# Mutating a nanobody against a probable phosphate transport regulator

The starting design is a 119-residue nanobody, modelled with its CDR2 and CDR3 loops resting on the helices of a probable phosphate transport system regulator from Thermococcaceae.

Target sequence: MKRKALEKARNLLRAEGDGVINGMRTLTTEVQRNEYGRMEDLLWEVTNTSEELNNVLIEILLRYQPLASELRFVRSAFNANYDLYRMMRHLSCIEVLLNLHGSEEQRDLVMEAMEIFLPWVTRGVEALVSKREIPVEELPFIEFEFNELWDSYVRTETPYVMGTLVHLEGFFNHTKNLLRSAVYYLLGSKGLEKTPILYIV

Starting nanobody: QVKLEESGGGLVQAGRSLRLSCAASEHIEDALKIGWFRQAPGKERESVAVILNLFGYISYADSVKGRFTISRDNAKKTLYLQMNSLKPEDTAVYYCAARYRGSEDSDSWGQGTQVTVSS

The two are predicted to dock like this:
Amino acid sequence: MKRKALEKARNLLRAEGDGVINGMRTLTTEVQRNEYGRMEDLLWEVTNTSEELNNVLIEILLRYQPLASELRFVRSAFNANYDLYRMMRHLSCIEVLLNLHGSEEQRDLVMEAMEIFLPWVTRGVEALVSKREIPVEELPFIEFEFNELWDSYVRTETPYVMGTLVHLEGFFNHTKNLLRSAVYYLLGSKGLEKTPILYIV
Amino acid sequence: QVKLEESGGGLVQAGRSLRLSCAASEHIEDALKIGWFRQAPGKERESVAVILNLFGYISYADSVKGRFTISRDNAKKTLYLQMNSLKPEDTAVYYCAARYRGSEDSDSWGQGTQVTVSS
């Protein structure tokens, strides 16, 4: 009973994580073709998965009273669920801005951001659903890469590019939260204390 | 640390062509991004052409679109910049630069090669 419920939660988290990764890959294809429109349907799918996961996690807490590593998984899954949903909403908002404007500067920005984020989102999801290790010593590099991206575009005079950059900052912050949840799941509170992952602003 | 060495610069007349090469000590397809930058006297360094390796996306500066083409030969660990229809405004020191994932240092840069375009 508890094992089946935990496995259902893990499978839903995998499905949601894969949905966000598919959203990121779909967005890069749309940028390269300059043709937009898939994010609303993908957001709807992720939203439905997220709601189901939330319900299963609540059931686990109410019926099975998970302890130790199971509780760490449930806590991490609640947080990751929210972050993955928010990340998908940012992708949907970015698609709207691209469809309204679609300048080369905006497209360059999105492609650079996806290059930075996709490997880390993938690592965060795999850590939570498959216990794959995260190279914690490399975590400061994502912040360095995002700061360089921000510095490259923050002086834009184009509102659509600035709006896109702000949504990418939101996406980045949720990516860091996802990685924080993954580190907590794998290594516990002491693992978090030793990692330079900063986060919630 | 990747080592990058540019070659192929020189003095050319406007309207002519030049091809720059950048030899790398490591596989260039493993970089997060790799590209060409330039700095004219008294101006800031600017991006000329960049490849984002994960998705294969190439971006060009507006001033060089249609005239310059970035390419690479992964077997030779070499990045190229084909520069056609050169203008005096293209006169600059051209740098090859790459960023590899996991580096705590800044981008790796070559020493630069001078391109001078005369009227």

Numbering is sequential along each chain, with no antibody scheme. In CDR2, Leu52, Leu54, Phe55 and Tyr57 cover the target's Asp108 to Pro119 stretch, with backbone hydrogen bonds to its Glu115. In CDR3, Arg99 and Arg101 touch the target's Phe141.

Every structure and outcome here is predicted, and no binding was measured. Each round mutates the working design, the best nanobody so far.

## Round 1: Gly102→Ala

Per the model, Gly102→Ala probably lowers affinity sharply. This CDR3 glycine only grazes the target's Phe141, yet with alanine no reliable pose emerges. So light a contact doesn't explain the drop.

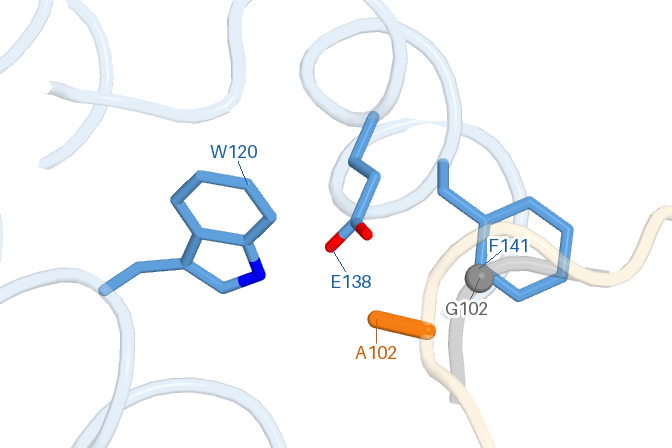
Gly102→Ala near target Trp120, Glu138 and Phe141, with the old side chain gray, the new one orange and target residues blue. Each close-up shows one of several predicted models, with close polar atoms joined by dashes; the text follows the consensus of the predictions, so the two can differ.

## Round 2: Leu52→Lys and Arg101→Val

These mutations render the binder far less potent in the prediction. Leu52 lay against target Met111, Glu112 and Glu115, and Arg101 against target Pro119 and Phe141. The variant has no dependable pose, and either change could be responsible.

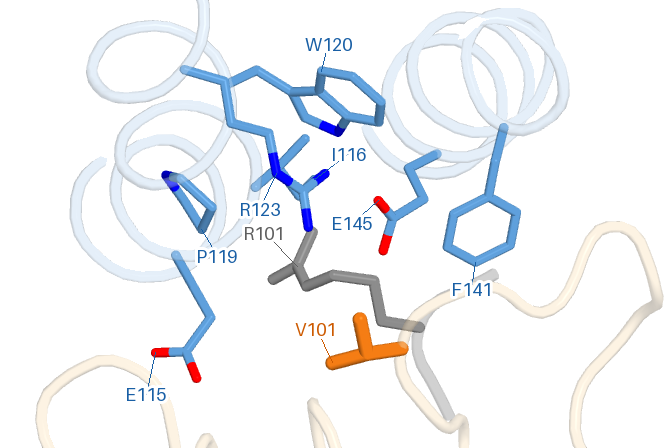
Arg101→Val, laid onto the earlier pose, near target Pro119 and Phe141.

## Round 3: Leu52→Ser

Introduced alone, Leu52→Ser gives a badly compromised predicted affinity. The model cannot place the binder with confidence. Serine is small and polar, so it probably fails to replace leucine's nonpolar cover over target Met111, Glu112 and Glu115.

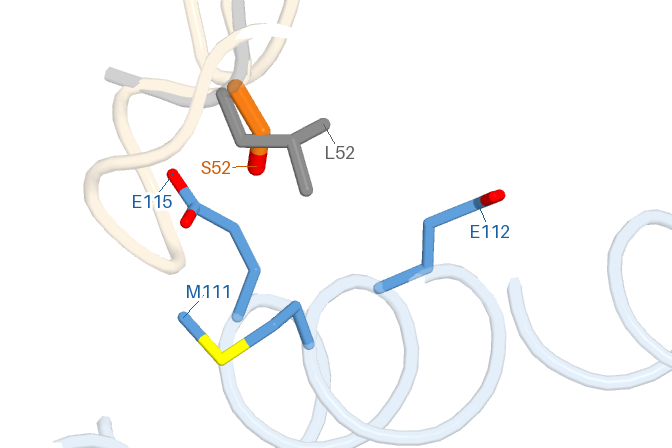
Leu52→Ser, laid onto the earlier pose, beside target Met111, Glu112 and Glu115.

## Round 4: Leu54→His and Ser59→Tyr

With these mutations, the modelled association is disfavored relative to the working design. His54 keeps the backbone hydrogen bond to target Glu115 but loses leucine's contacts with target Leu118 and Pro119. Ser59 only skimmed target Asp108, whereas Tyr59 leans on it and hydrogen-bonds to target Glu112. The lost hydrophobic contact may outweigh that gain.

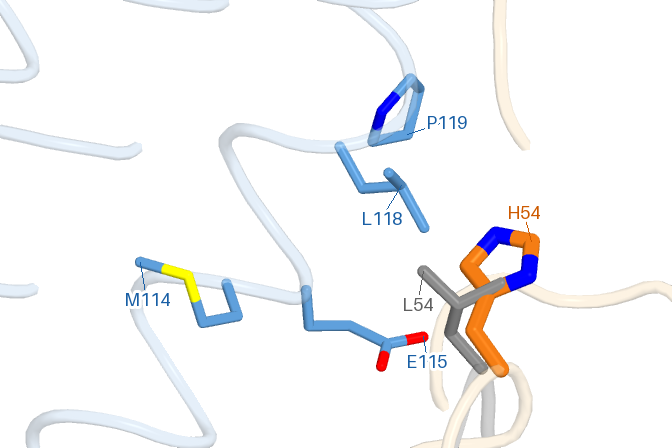
Leu54→His beside target Glu115, Leu118 and Pro119.

## Round 5: Phe55→Ile and Gly102→Val

Per the model, this pair probably weakens binding severely. Phe55 sat among target Thr28, Met111, Met114, Glu115 and Leu118, a space that the smaller isoleucine may fill poorly. But no trustworthy pose remains, and Val102 could also be the cause. The starting design still stands.

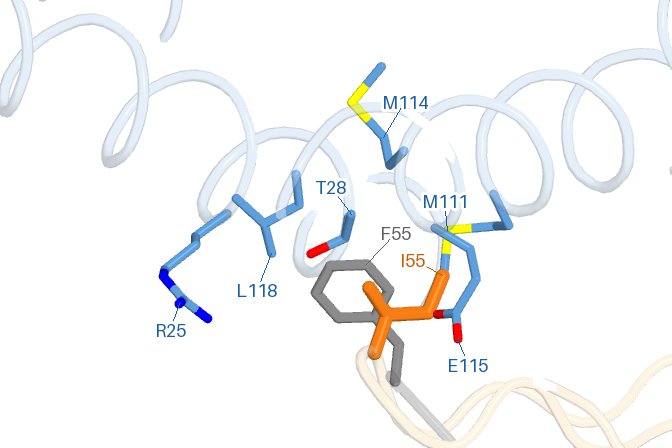
Phe55→Ile among target Thr28, Met111, Met114 and Leu118.

## Round 6: Gly102→Tyr and Glu104→Ala

Together, these CDR3 mutations are predicted to make the binder more potent, and both are carried forward. Tyr102 spreads across target Trp120, Arg123, Glu138 and Phe141. The binder's Glu104 had no stable partner, while Ala104 brushes target Phe141. Elsewhere, Leu52 loses target Met111, and Arg101 loses target Pro119 and Phe141.

Tyrosine may reach a patch that alanine and valine cannot, so size alone is unlikely to explain rounds 1 and 5. Removing a negative charge near this acidic surface could help too.

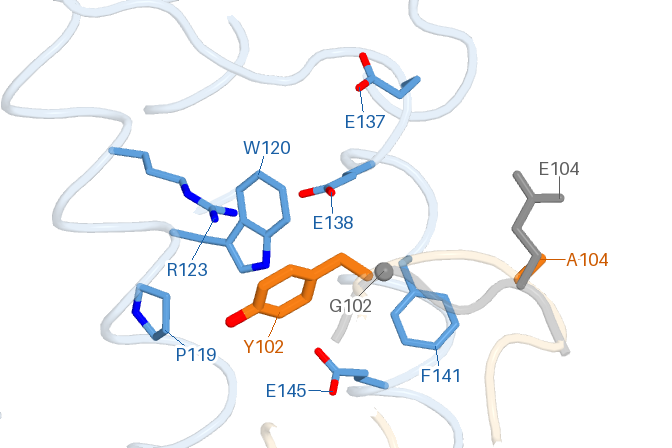
Gly102→Tyr and Glu104→Ala near target Trp120, Arg123, Glu138 and Phe141.

## Round 7: Leu54→His and Phe55→His

Introduced together, these histidines leave the predicted affinity heavily compromised. No convincing pose is found. The original side chains covered target Met111, Met114, Leu118 and Pro119, a greasy surface that probably suits polar rings poorly.

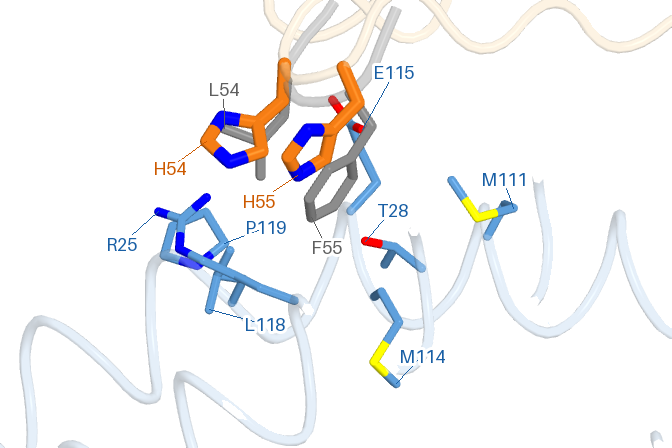
Leu54→His and Phe55→His, laid onto the earlier pose, near target Met114, Leu118 and Pro119.

## Round 8: Leu32→Ala and Ala104→Met

For this variant, the computed association is on par with the working design, so neither mutation is kept. CDR1 position 32 just grazes target Glu115 either way, while Met104 settles against target Pro140 and Phe141.

Leu52 regains target Met111 and Arg101 forms a salt bridge with target Glu115. However, Arg99 and Tyr102 lose target Phe141, and Arg99 loses a salt bridge to target Glu145. The gains and losses may cancel.

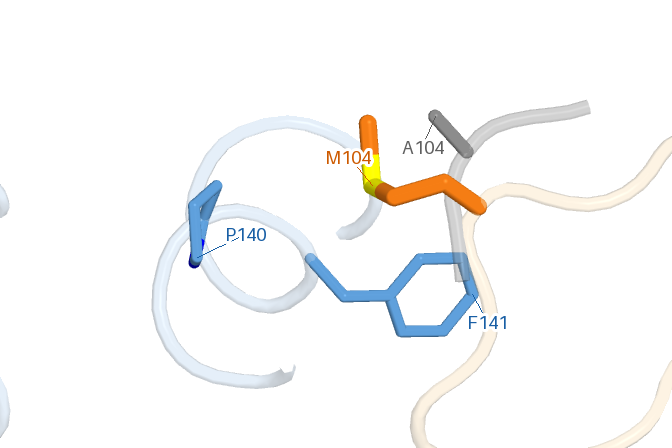
Ala104→Met beside target Pro140 and Phe141.

## Round 9: Tyr57→Glu and Ser59→Gln

Per the model, these CDR2 mutations probably cut affinity steeply. Tyr57 lay on target Met111 and hydrogen-bonded to target Asp108, while Ser59 made only glancing contact. The variant has no reliable pose. Glutamate next to Asp108 plausibly brings repulsion, though Gln59 may contribute.

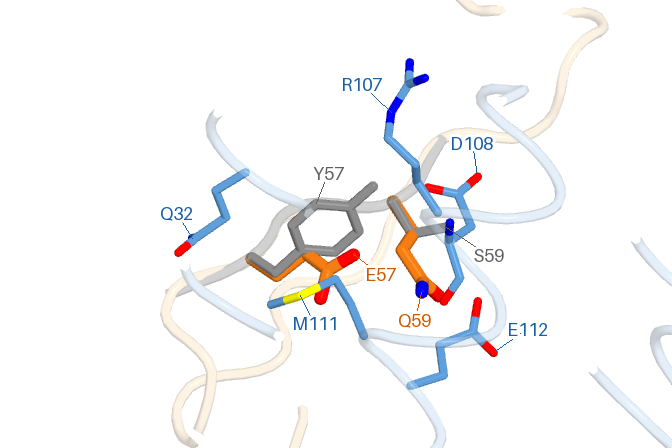
Tyr57→Glu and Ser59→Gln, laid onto the earlier pose, near target Asp108, Met111 and Glu112.

## Round 10: Tyr57→Phe and Ser106→Glu

This pair renders the binder less potent in the model. Phe57 still touches target Asp108 and Met111 and adds target Glu112, but has no hydroxyl to bond with Asp108. Asn53 also loses its backbone bond to target Glu115, and Phe55 slips off target Met111. CDR3 position 106 has no lasting contact either way, which hints that the hydroxyl matters, though the added charge could too.

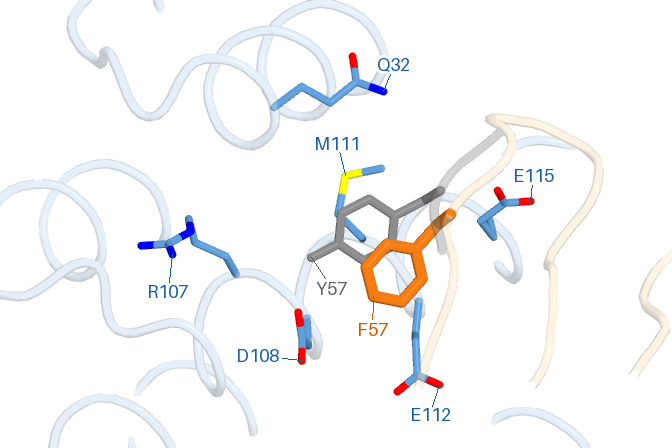
Tyr57→Phe beside target Asp108, Met111 and Glu112.

## Round 11: Leu52→Gln and Arg101→Met

With these mutations introduced, the expected affinity is compromised. Gln52 touches target Glu112 and Glu115 just as leucine did, and Met101 skims target Phe141 just as arginine did. The contacts don't explain the decline.

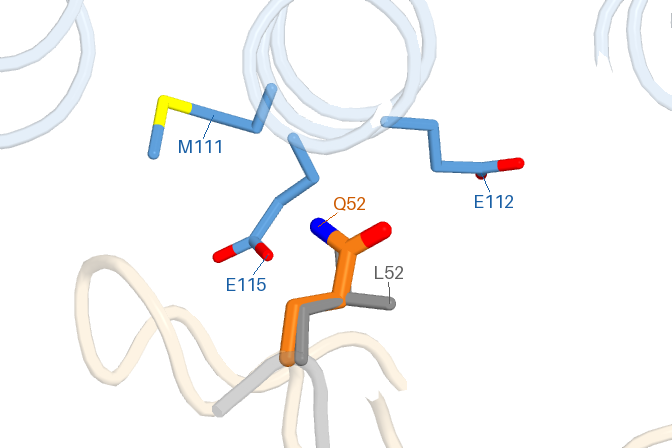
Leu52→Gln beside target Met111, Glu112 and Glu115.

## Round 12: Tyr100→Gly

For the binder carrying Tyr100→Gly, the predicted association is favored, and it becomes the working design. The tyrosine had no consistent target contact, and glycine merely brushes target Phe141.

The effect seems indirect, perhaps through a more flexible CDR3. Leu32, Leu52 and Tyr57 gain contact with target Glu115, Met111 and Gln32 respectively, while Arg99 and Tyr102 let go of target Phe141.

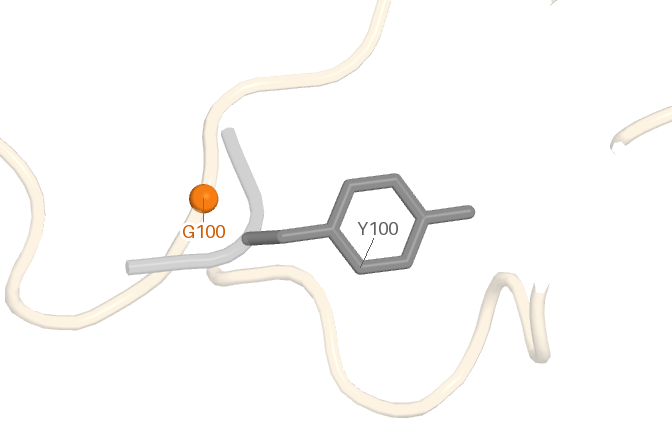
Tyr100→Gly, with no target residue near enough to draw.

## Round 13: Leu54→Ile and Phe55→Arg

Per the model, this pair probably reduces affinity drastically. No credible pose survives. Arginine would bring a charge among target Met111, Met114 and Leu118, where phenylalanine sat, although isoleucine's different branching may also fit poorly against target Leu118 and Pro119.

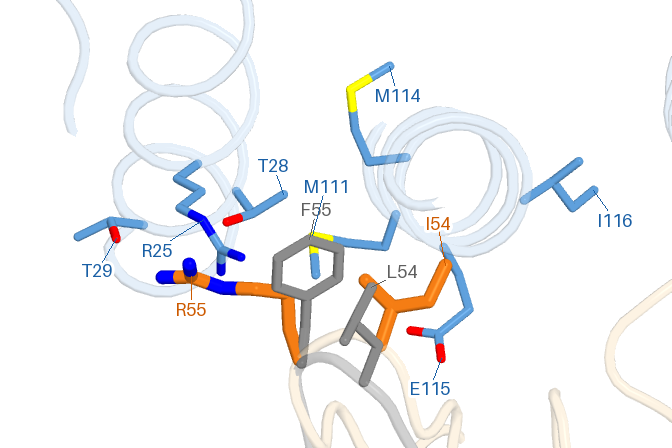
Leu54→Ile and Phe55→Arg, laid onto the earlier pose, near target Met111, Met114 and Glu115.

## Round 14: Asn53→Lys

Asn53→Lys renders the binder much less potent by prediction. Position 53 keeps its backbone hydrogen bond to target Glu115, but the lysine gains no salt bridge. Ser59 picks up a hydrogen bond to target Asp108 and Tyr57 leaves target Gln32. These modest shifts don't account for so large a loss.

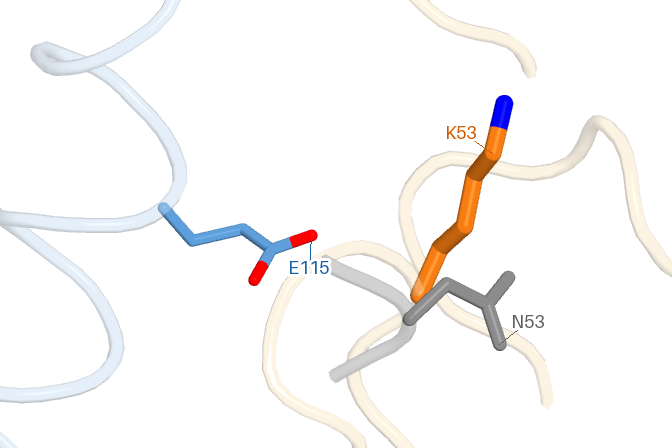
Asn53→Lys beside target Glu115.

## Round 15: Asn53→Arg

Introduced at the same spot, Asn53→Arg gives a severely compromised modelled affinity. Its backbone bond to target Glu115 persists, and Ser59 and Tyr57 shift as in round 14. Phe55's backbone bond moves from target Glu115 to target Gln32, and Arg101 loses its salt bridge to Glu115. Taken together, the two rounds suggest that long, positive side chains here disturb how CDR2 sits.

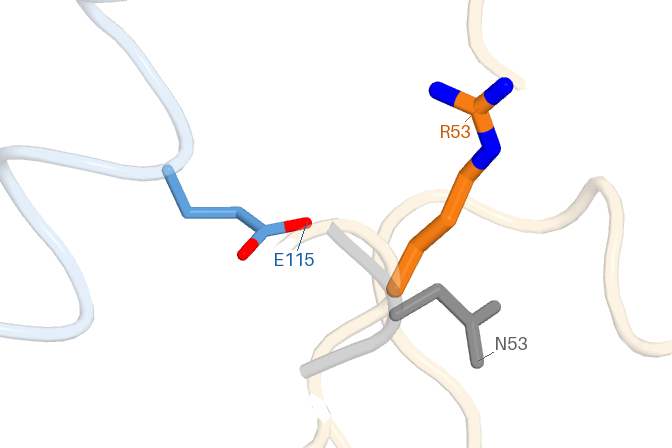
Asn53→Arg beside target Glu115.

## Round 16: Leu32→Phe and Tyr102→Gly

For the binder carrying both, the computed association is disfavored. Phe32 extends from target Glu115 to target Ile116 and Glu145. Gly102 gives up tyrosine's contacts with target Pro119, Trp120 and Arg123, and only skims target Glu138 and Phe141. The result fits a useful role for Tyr102 without isolating it.

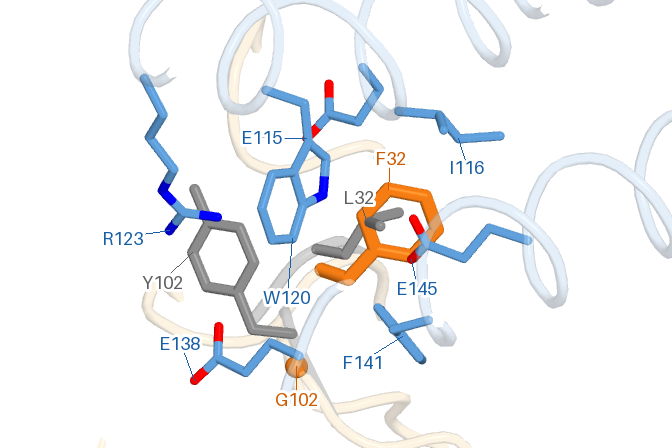
Leu32→Phe and Tyr102→Gly near target Ile116, Trp120, Arg123 and Glu138.

## Round 17: Lys33→Arg and Ser103→Thr

Per the model, these mutations probably boost affinity, and both are kept. In CDR1, Lys33 grazed target Glu112, whereas Arg33 grazes target Glu148. In CDR3, Thr103 extends serine's light touch on target Phe141 to Phe144 and Glu145. Arg101 also gains packing against target Glu115. The new contacts at the mutated sites are faint, and neither change can be credited alone.

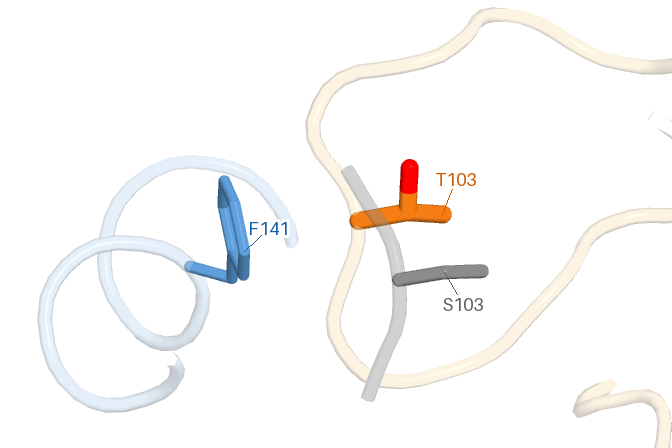
Ser103→Thr beside target Phe141.

## The resulting design

The best design overall comes from round 17 and carries Lys33→Arg, Tyr100→Gly, Gly102→Tyr, Ser103→Thr and Glu104→Ala. It is predicted to bind far better than the start, with a confidently modelled interface.

Final nanobody: QVKLEESGGGLVQAGRSLRLSCAASEHIEDALRIGWFRQAPGKERESVAVILNLFGYISYADSVKGRFTISRDNAKKTLYLQMNSLKPEDTAVYYCAARGRYTADSDSWGQGTQVTVSS

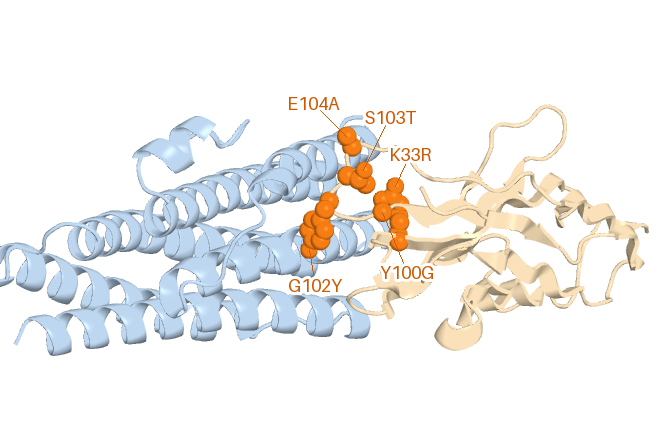
The whole final complex, with the target pale blue, the binder pale orange and side chains that differ from the start as orange spheres.

## What this target wants

The predictions favor a hydrophobic CDR2: Leu52, Leu54 and Phe55 over the target's Met111, Met114, Leu118 and Pro119, with the backbone of positions 53 to 55 bonding to its Glu115. They also favor keeping Asn53, and a tyrosine at 57 that can hydrogen-bond to target Asp108.

In CDR3, they favor glycine at 100 and, alongside Ala104, a tyrosine at 102 reaching target Trp120, Arg123 and Glu138. Ala104 rests on target Phe141 and Phe144, while Arg99 and Arg101 pair with target Glu148 and Glu115.

The models argue against serine at 52, lysine or arginine at 53, and alanine at 102 in the starting loop. Polar or charged replacements at 54, 55 and 57 also look risky, though these were tested only in pairs. Even on this acidic surface, adding a positive charge to CDR2 never improved a prediction.